Researcher: The target is a SiaC family regulatory phosphoprotein domain-containing protein from Eubacteriales.

Target sequence: MDIQFRYEKSERYSDDRIEVYANKANIGTLSTMAVAPDQLCWSPDTMTYNVKFQFRNEETFMAVVEELKRYKNEHGYKYLTIWTYNEGYASKLDRDMLERAGFKNLPDEHPACMFLE

Starting nanobody: QVQLVESGGGSVQPGGSLRLSCVVSGYTFSDFYVGWFRQVPGKGLEWVSGIFVSTSYSYYADSVKGRFTISQDNAKNTVYLQMNSLKPEDTAMYYCAAARPSWETGRFEQYWGKGTQVTVSS

Co-folded model of the target and the binder:
Amino acid sequence: MDIQFRYEKSERYSDDRIEVYANKANIGTLSTMAVAPDQLCWSPDTMTYNVKFQFRNEETFMAVVEELKRYKNEHGYKYLTIWTYNEGYASKLDRDMLERAGFKNLPDEHPACMFLE
Amino acid sequence: QVQLVESGGGSVQPGGSLRLSCVVSGYTFSDFYVGWFRQVPGKGLEWVSGIFVSTSYSYYADSVKGRFTISQDNAKNTVYLQMNSLKPEDTAMYYCAAARPSWETGRFEQYWGKGTQVTVSS
């Protein structure tokens, strides 16, 4: 399965909106926001990760993380920050996948906030 | 409808202190990231500090670390910026801004206050 990304062309929004494709078919969107000059933020347990149900799986999630790592490095962010609301509700898959993707609890961390450098 | 109201600005001598407040209303307070920004006329906005209300995770621009402290009072839906050891270069209009993910649009919604002036001069 080939996961592809298309960024929206608007410079007037405070967030980045990203269209997600599987085998060239649109499967949904995600959004990120810079919360500091060096921190790009994503909230994957909210509607800022909004892909069709059949694509809410580890393969799609890991493809999104790899794209966000590429994007942050290209645009000079030091960190990709995962912002979670429902720590006890965050799926085991989401937490385990974040650790496998290289996210960790850095200094000043809280269980609901993880960083990838 | 979400509203942010700043207060606590004013004039102070170098070395003095001020505490800014940002009262957030119109939505669940714990859903927000709240940031403080400042602007000198004719210059762009500068990010100062931010806090994730749900976790109390906070951080600071290098230019204010050790002098400014961001905090929250959940009972009052208020974020504070305690500014100590103020310098003339801290003179600016200070804005609070709040952001949250929207479950209806899948975007981050962002709201701004009208600002409160801080002037540091002898």
């Amino acid at each position: 399965m080939d996961i592809q990304f298309r960024y929206e062309k608007s410079e007037r929004y405070s967030d980045d909106r990203i269209e997600v494709y599987a085998n060239k078919a649109n499967i949904g969107t995600l959004s990120t926001m810079a919360v500091a000059p060096d921190q790009l933020c994503w909230s994957p347990d909210t509607m800022t990760y909004n892909v069709k149900f059949q694509f809410r799986n580890e393969e799609t999630f890991m493809a999104v993380v790899e794209e966000l790592k590429r994007y942050k490095n290209e645009h000079g962010y030091k960190y990709l920050t995962i912002w979670t609301y429902n720590e006890g509700y965050a799926s085991k898959l989401d937490r385990d996948m974040l650790e496998r993707a290289g996210f960790k609890n850095l200094p000043d961390e809280h269980p609901a906030c993880m960083f990838l450098e | 409808q979400v509203q942010l109201v700043e207060s606590g600005g004013g004039s102070v001598q170098p070395g003095g202190s001020l505490r800014l407040s940002c009262v957030v209303s119109g939505y669940t307070f714990s859903d927000f990231y709240v940031g403080w920004f400042r602007q000198v006329p004719g210059k762009g906005l500068e990010w100062v500090s931010g806090i994730f209300v749900s976790t109390s995770y906070s951080y600071y621009a290098d230019s204010v670390k050790g002098r400014f402290t961001i905090s929250q009072d959940n009972a009052k839906n208020t974020v504070y910026l305690q500014m100590n050891s103020l310098k003339p270069e801290d003179t600016a209009m200070y804005y609070c801004a709040a952001a949250r993910p929207s479950w209806e649009t899948g975007r981050f919604e962002q709201y701004w206050g009208k600002g409160t002036q801080v002037t540091v001069s002898s």

Modeller: Every structure and outcome here is a computed prediction, with no binding measurements behind it.

Researcher: Numbering each chain sequentially, the first mutant is p.Phe52Tyr/p.Tyr59Trp/p.Arg107Tyr/p.Gln110Asn. The binder's Phe52 lies against the target's Val35, Cys41, Trp83 and Cys113. Tyr59 hydrogen-bonds to the target's Val35 backbone, Arg107 forms salt bridges with its Glu8 and Asp15, and Gln110 hydrogen-bonds to its Ser14. What happens?

Modeller: It scores far below the starting design, which remains the incumbent. No reliable pose emerges. Losing the positive charge beside those acidic residues may matter, but the edits cannot be separated.

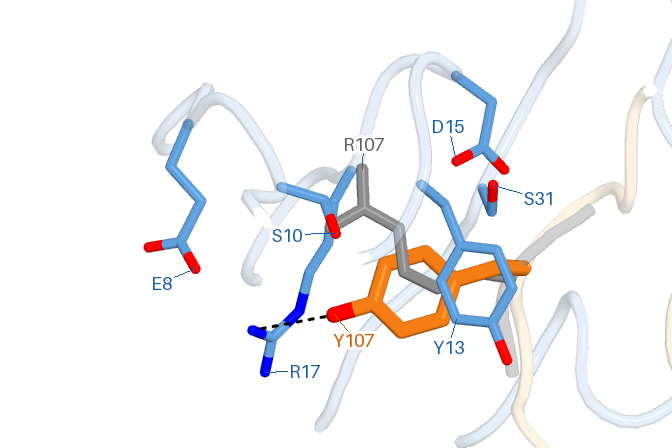
The p.Arg107Tyr edit near the target's Glu8, Asp15 and Arg17, with the old side chain gray, the new one orange and target residues blue. The close-ups each come from a single predicted structure, whose polar contacts are dashed; the text counts only contacts that most of the models share.

Researcher: What about p.Phe108Glu? This CDR3 ring nestles among the target's Asp15, Ser31, Thr32, Met33, Thr48 and Trp83, and its backbone hydrogen-bonds to Asp15.

Modeller: By the model, it is far less likely to bind, and its placement is uncertain. Glutamate probably gives up the ring's packing while bringing a negative charge close to the target's Asp15.

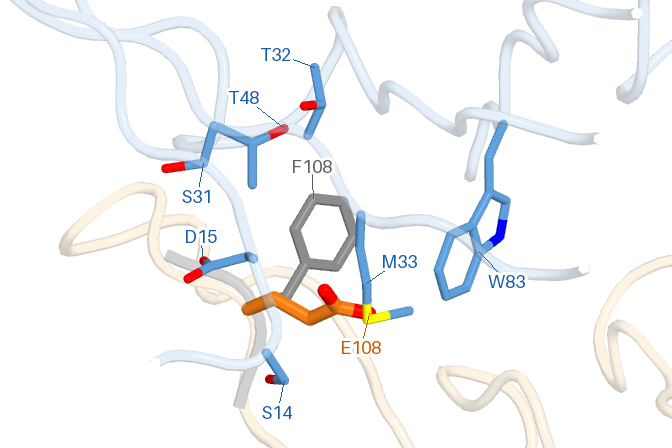
The p.Phe108Glu edit, laid onto the incumbent's pose, near the target's Asp15, Met33 and Trp83.

Researcher: And p.Phe52Leu, at the CDR2 ring that meets the target's Val35, Trp83 and both nearby cysteines?

Modeller: That is predicted to be very harmful. Leucine touches the target's Trp83 and Tyr85 instead, while the binder's Asp31 loses its hold on Tyr85 and Gln110 its bond to Ser14. Being hydrophobic seems insufficient here; a broad, flat ring may help seat the binder.

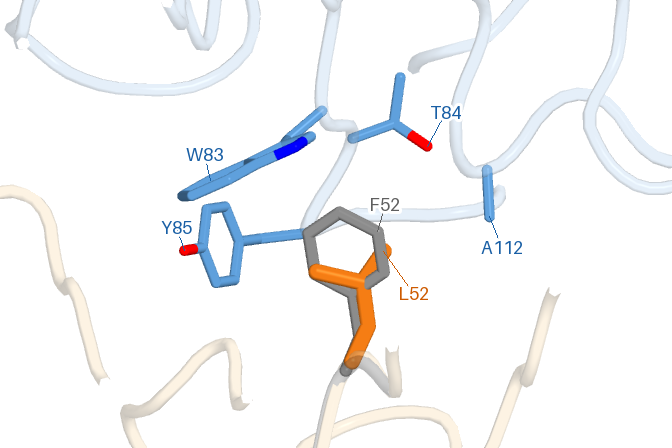
The p.Phe52Leu edit, with the old binder laid onto the new pose, near the target's Trp83 and Tyr85.

Researcher: Next is p.Ser30Gly/p.Tyr59Gln/p.Pro101Val/p.Phe108Asp. Ser30 grazes the target's Tyr85, Tyr59 rests on its Ala36 and Gln39, and Pro101 on its Thr46, Trp83 and Tyr85. Phe108 fills the site around the target's Met33.

Modeller: The mutant falls far below the incumbent, with no dependable pose. Aspartate at 108 could repeat glutamate's problem, though the other edits may contribute.

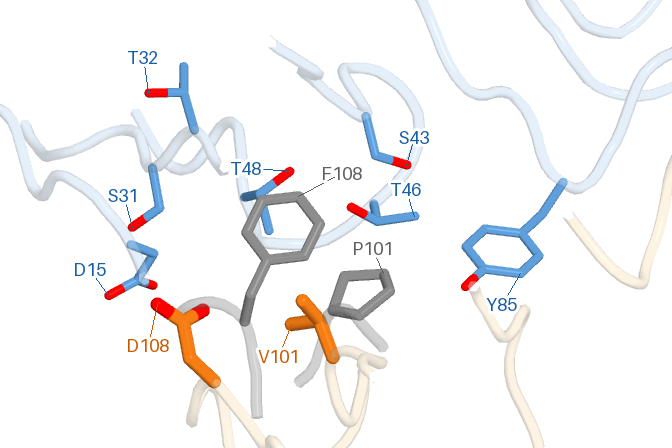
The p.Phe108Asp/p.Pro101Val edits, laid onto the incumbent's pose, near the target's Asp15, Thr46 and Tyr85.

Researcher: How does p.Asp31Phe fare? This CDR1 aspartate leans on the target's Tyr85 and hydrogen-bonds to it through the backbone.

Modeller: It is predicted to be harmful. The new ring finds no lasting contact. The binder's Phe32 now reaches the target's Trp83, but Tyr57 leaves the target's Cys113. The backbone bond apparently depends on the side chain too, perhaps through the loop's position.

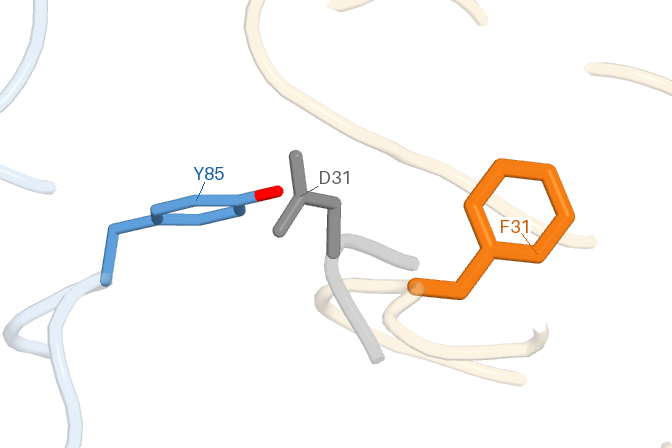
The p.Asp31Phe edit beside the target's Tyr85.

Researcher: Take p.Gly106Tyr, in CDR3, where the glycine backbone hydrogen-bonds to the target's Ser31.

Modeller: The model makes binding much less likely. Tyrosine settles on the target's Met47, and the binder's Tyr33 gains contact with Met33. However, the Ser31 bond goes, as do Arg107's salt bridge to the target's Glu8 and Phe108's packing on its Asp15. Glycine's small size and flexibility probably let its neighbours fit.

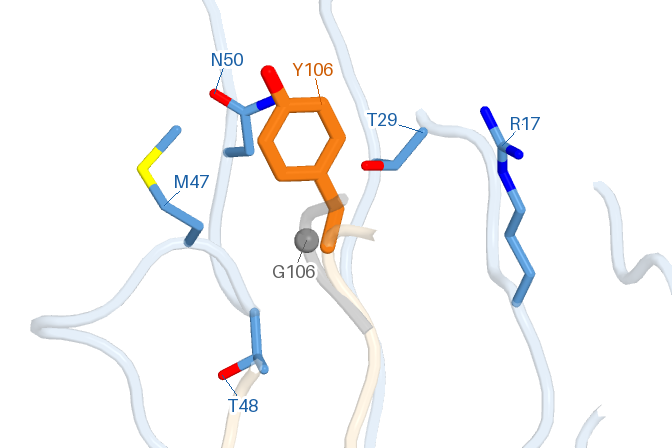
The p.Gly106Tyr edit near the target's Arg17, Met47 and Thr48.

Researcher: What of p.Phe108Arg, replacing the ring beside the target's Asp15, Met33 and Trp83?

Modeller: It scores far below the incumbent and has no convincing pose. With both charges now faring badly, the site seems to prefer an uncharged ring, despite the nearby aspartate.

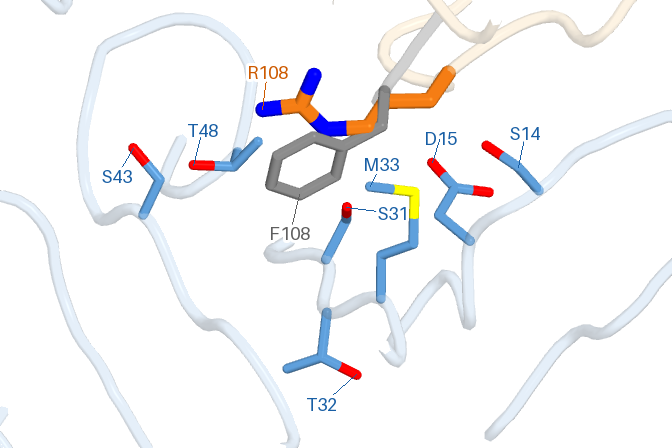
The p.Phe108Arg edit near the target's Asp15, Ser31 and Met33.

Researcher: And p.Ser102Gln? That CDR3 serine only brushes the target's Met47.

Modeller: Binding becomes less likely, by the model. Glutamine makes no stable contact, and the binder's Gln110 loses its bond to the target's Ser14. The local contacts do not explain why.

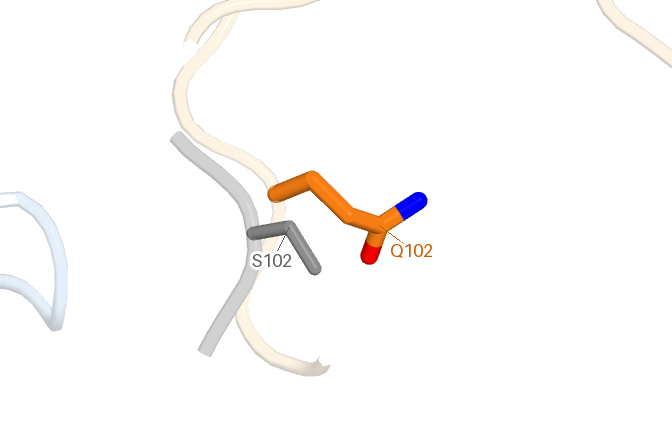
The p.Ser102Gln edit, with no target residue close enough to draw.

Researcher: Now p.Tyr33Asp/p.Ser54Arg/p.Thr55Val/p.Trp103Val. Tyr33 touches the target's Val35 and Trp83 and hydrogen-bonds to the Val35 backbone. Ser54 skims the target's Trp83 and Thr84, Thr55 meets its His110 and Ala112, and Trp103 lies on its Met47.

Modeller: This scores above the incumbent and replaces it, so all four edits carry forward. Arg54 rests on the target's Tyr85, hydrogen-bonds to the Thr84 and Tyr85 backbones and forms a salt bridge with Glu87. Asp33 still touches the target's Val35, Val55 keeps His110, and Val103 hardly reaches Met47. The binder's Phe52 trades Cys41 for Tyr85, while Phe108 picks up Cys41 and Trp42. Arginine's long reach is a plausible explanation, but no edit is tested alone.

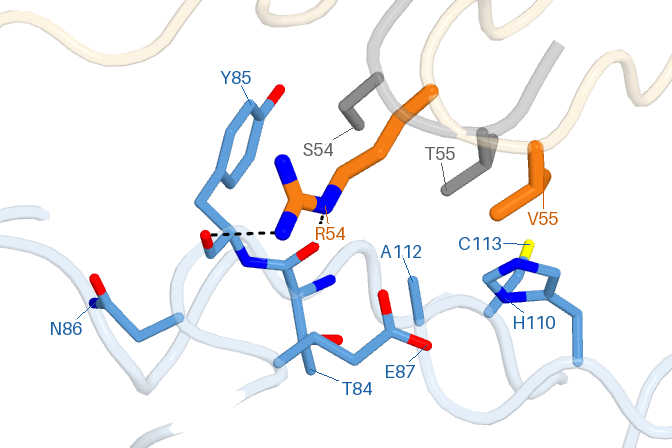
The p.Ser54Arg/p.Thr55Val edits near the target's Thr84, Tyr85, Glu87 and His110.

Researcher: On that design, consider p.Asp31Glu/p.Tyr57Arg/p.Val103Pro/p.Arg107Thr. Asp31 holds the target's Tyr85, Tyr57 now lies on its Trp83 and Leu106, and Val103 grazes its Met47. Arg107 pairs with the target's Asp15, beside Tyr13 and Arg17.

Modeller: The set is predicted to be very harmful, leaving no trustworthy pose. Threonine cannot supply the salt bridge, and arginine may suit Tyr57's hydrophobic surroundings poorly, but the blame cannot be assigned.

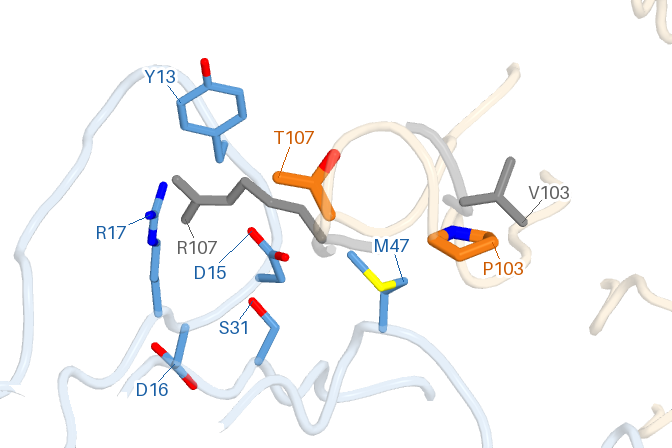
The p.Arg107Thr/p.Val103Pro edits, laid onto the incumbent's pose, near the target's Asp15, Arg17 and Met47.

Researcher: What about p.Asp31Ile/p.Phe52Trp/p.Val103Leu/p.Phe108Arg? Asp31 and Phe52 share the target's Tyr85, and Phe52 also meets its Trp83. Val103 sits at the edge of the target's Met47, and Phe108 against its Met33, Cys41 and Trp42.

Modeller: It lands far below the incumbent, and the model cannot place it with confidence. Arginine at 108 was already very harmful alone, so this says little about the other edits.

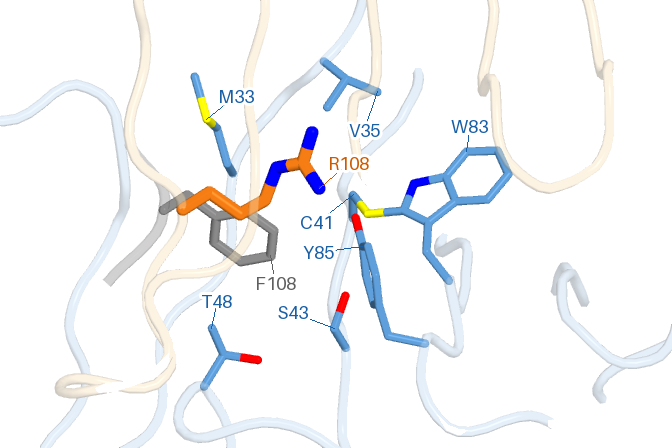
The p.Phe108Arg edit, laid onto the incumbent's pose, near the target's Met33, Cys41 and Trp83.

Researcher: Then p.Tyr59Asn/p.Val103Tyr/p.Arg107Thr/p.Phe108His. Tyr59 covers the target's Ala36 and Gln39, Val103 just reaches its Met47, and Arg107 and Phe108 both engage its Asp15.

Modeller: This mutant is far less likely to bind, by the model, and its pose is unresolved. Histidine keeps a ring at 108, but a smaller, more polar one. That could add to the loss of Arg107's charge, though neither effect is isolated.

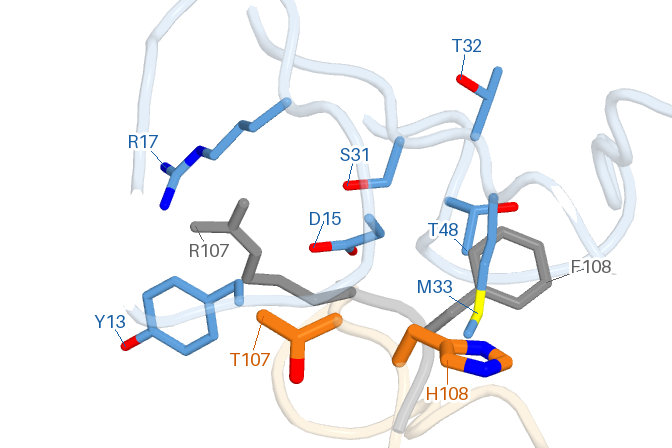
The p.Phe108His/p.Arg107Thr edits, laid onto the incumbent's pose, near the target's Tyr13, Asp15 and Met33.

Researcher: How about p.Tyr57Phe, at the CDR2 tyrosine against the target's Trp83 and Leu106?

Modeller: The predicted harm is large. The ring keeps only Leu106. Elsewhere, the binder's Asp33, Tyr59 and Phe108 lose the target's Val35, Ala36 and Cys41, respectively. The hydroxyl seems to matter, although it shows no hydrogen bond to the target that would explain this.

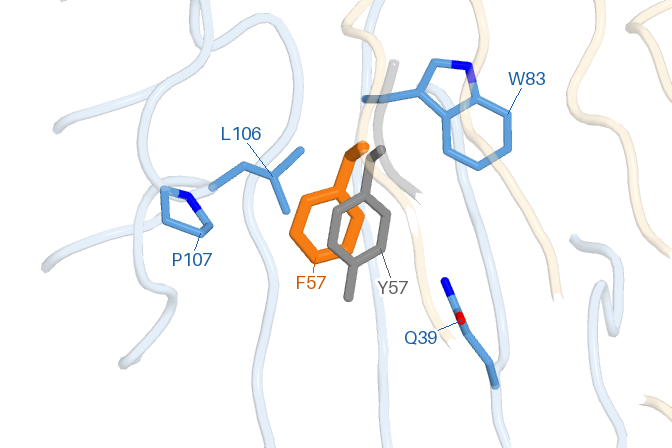
The p.Tyr57Phe edit near the target's Trp83 and Leu106.

Researcher: And p.Phe32Tyr, at a CDR1 residue with no persistent target contact?

Modeller: That is predicted to be harmless, scoring about level with the incumbent, and it is not kept. Tyrosine also stays clear of the target, so its hydroxyl presumably has little to gain or disturb.

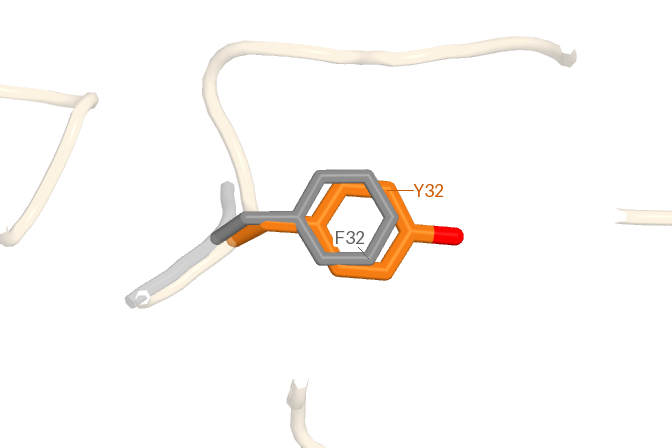
The p.Phe32Tyr edit, with no target residue near enough to show.

Researcher: Next is p.Phe52Tyr/p.Pro101Leu/p.Gly106Ala/p.Phe108Leu. Phe52 meets the target's Trp83 and Tyr85, and Pro101 its Thr46 and Tyr85. Gly106 now only skims the target's Ser31, Met47 and Thr48, while Phe108 occupies the Met33 site.

Modeller: It scores far below the incumbent, without a credible pose. Replacing both proline and glycine may reshape CDR3, and leucine offers less surface than phenylalanine, but these remain guesses.

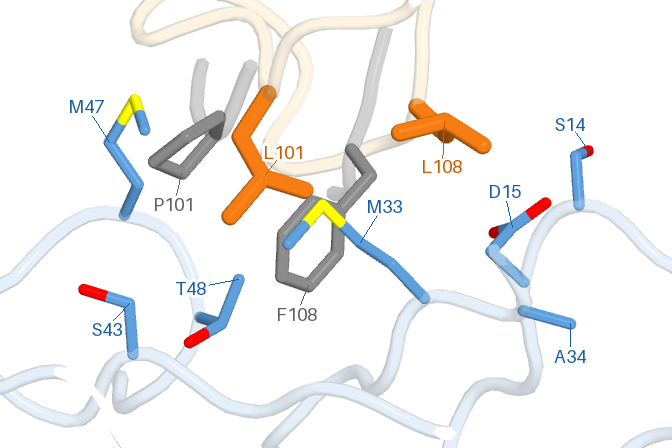
The p.Phe108Leu/p.Pro101Leu edits near the target's Asp15, Met33 and Thr48.

Researcher: What about p.Phe108Trp? The phenylalanine touches the target's Asp15, Ser31, Thr32, Met33, Cys41, Trp42 and Thr48, with a backbone bond to Asp15.

Modeller: It is predicted to be helpful and becomes the incumbent. Tryptophan lies against the target's Ser31, Thr32, Met33 and Cys41. Its backbone now hydrogen-bonds to Ser31, and its side chain to the Ser31 backbone. The indole probably suits this site by combining a broad, uncharged face with a hydrogen-bond donor. The gain comes even though the binder's Arg54 loses its bonds to the target's backbone and Tyr59 leaves Ala36.

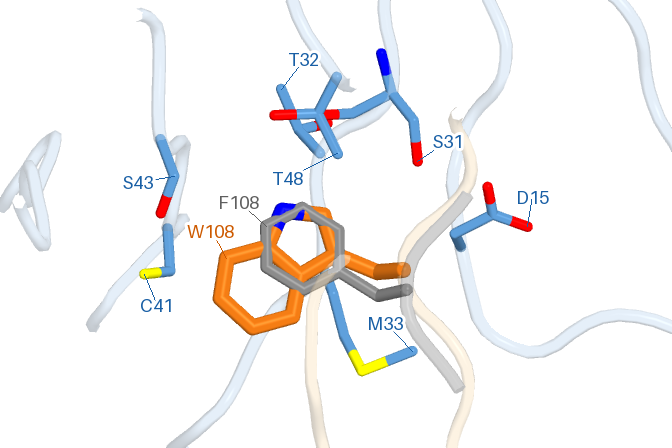
The p.Phe108Trp edit near the target's Ser31, Thr32, Met33 and Cys41.

Researcher: Which design is best overall?

Modeller: That one, carrying p.Tyr33Asp/p.Ser54Arg/p.Thr55Val/p.Trp103Val/p.Phe108Trp. It scores far above the start, with a confidently predicted interface.

Final nanobody: QVQLVESGGGSVQPGGSLRLSCVVSGYTFSDFDVGWFRQVPGKGLEWVSGIFVRVSYSYYADSVKGRFTISQDNAKNTVYLQMNSLKPEDTAMYYCAAARPSVETGRWEQYWGKGTQVTVSS

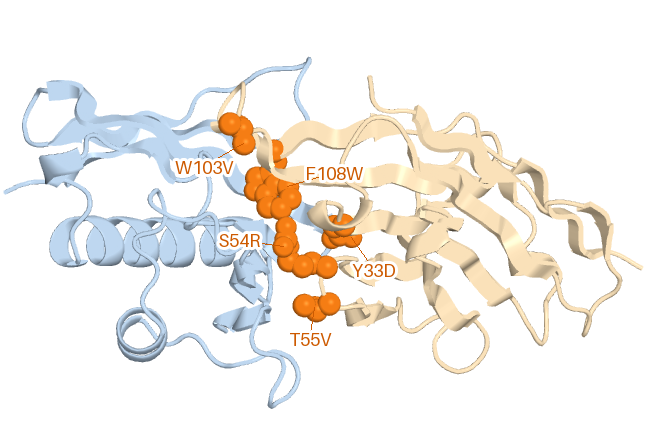
The whole final complex, with the target pale blue, the binder pale orange and side chains that differ from the start as orange spheres.

Researcher: What does this target want from a binder?

Modeller: The predictions favor a large, uncharged aromatic at binder position 108, preferably tryptophan, against the target's Ser31, Thr32, Met33 and Cys41. They favor keeping Phe52 and Asp31 on the target's Trp83 and Tyr85 patch, Tyr57 by its Leu106, and small residues at 102 and 106.

The binder's Arg107 pairs with the target's Glu8 and Asp15. Along with Pro101 and Tyr59, it looks worth keeping, though these were changed only in groups. Likewise, Asp33, Arg54, Val55 and Val103 are supported only as a set.

The predictions argue against either charge at 108, leucine at 52, bulky rings at 31 or 106, and removing Tyr57's hydroxyl.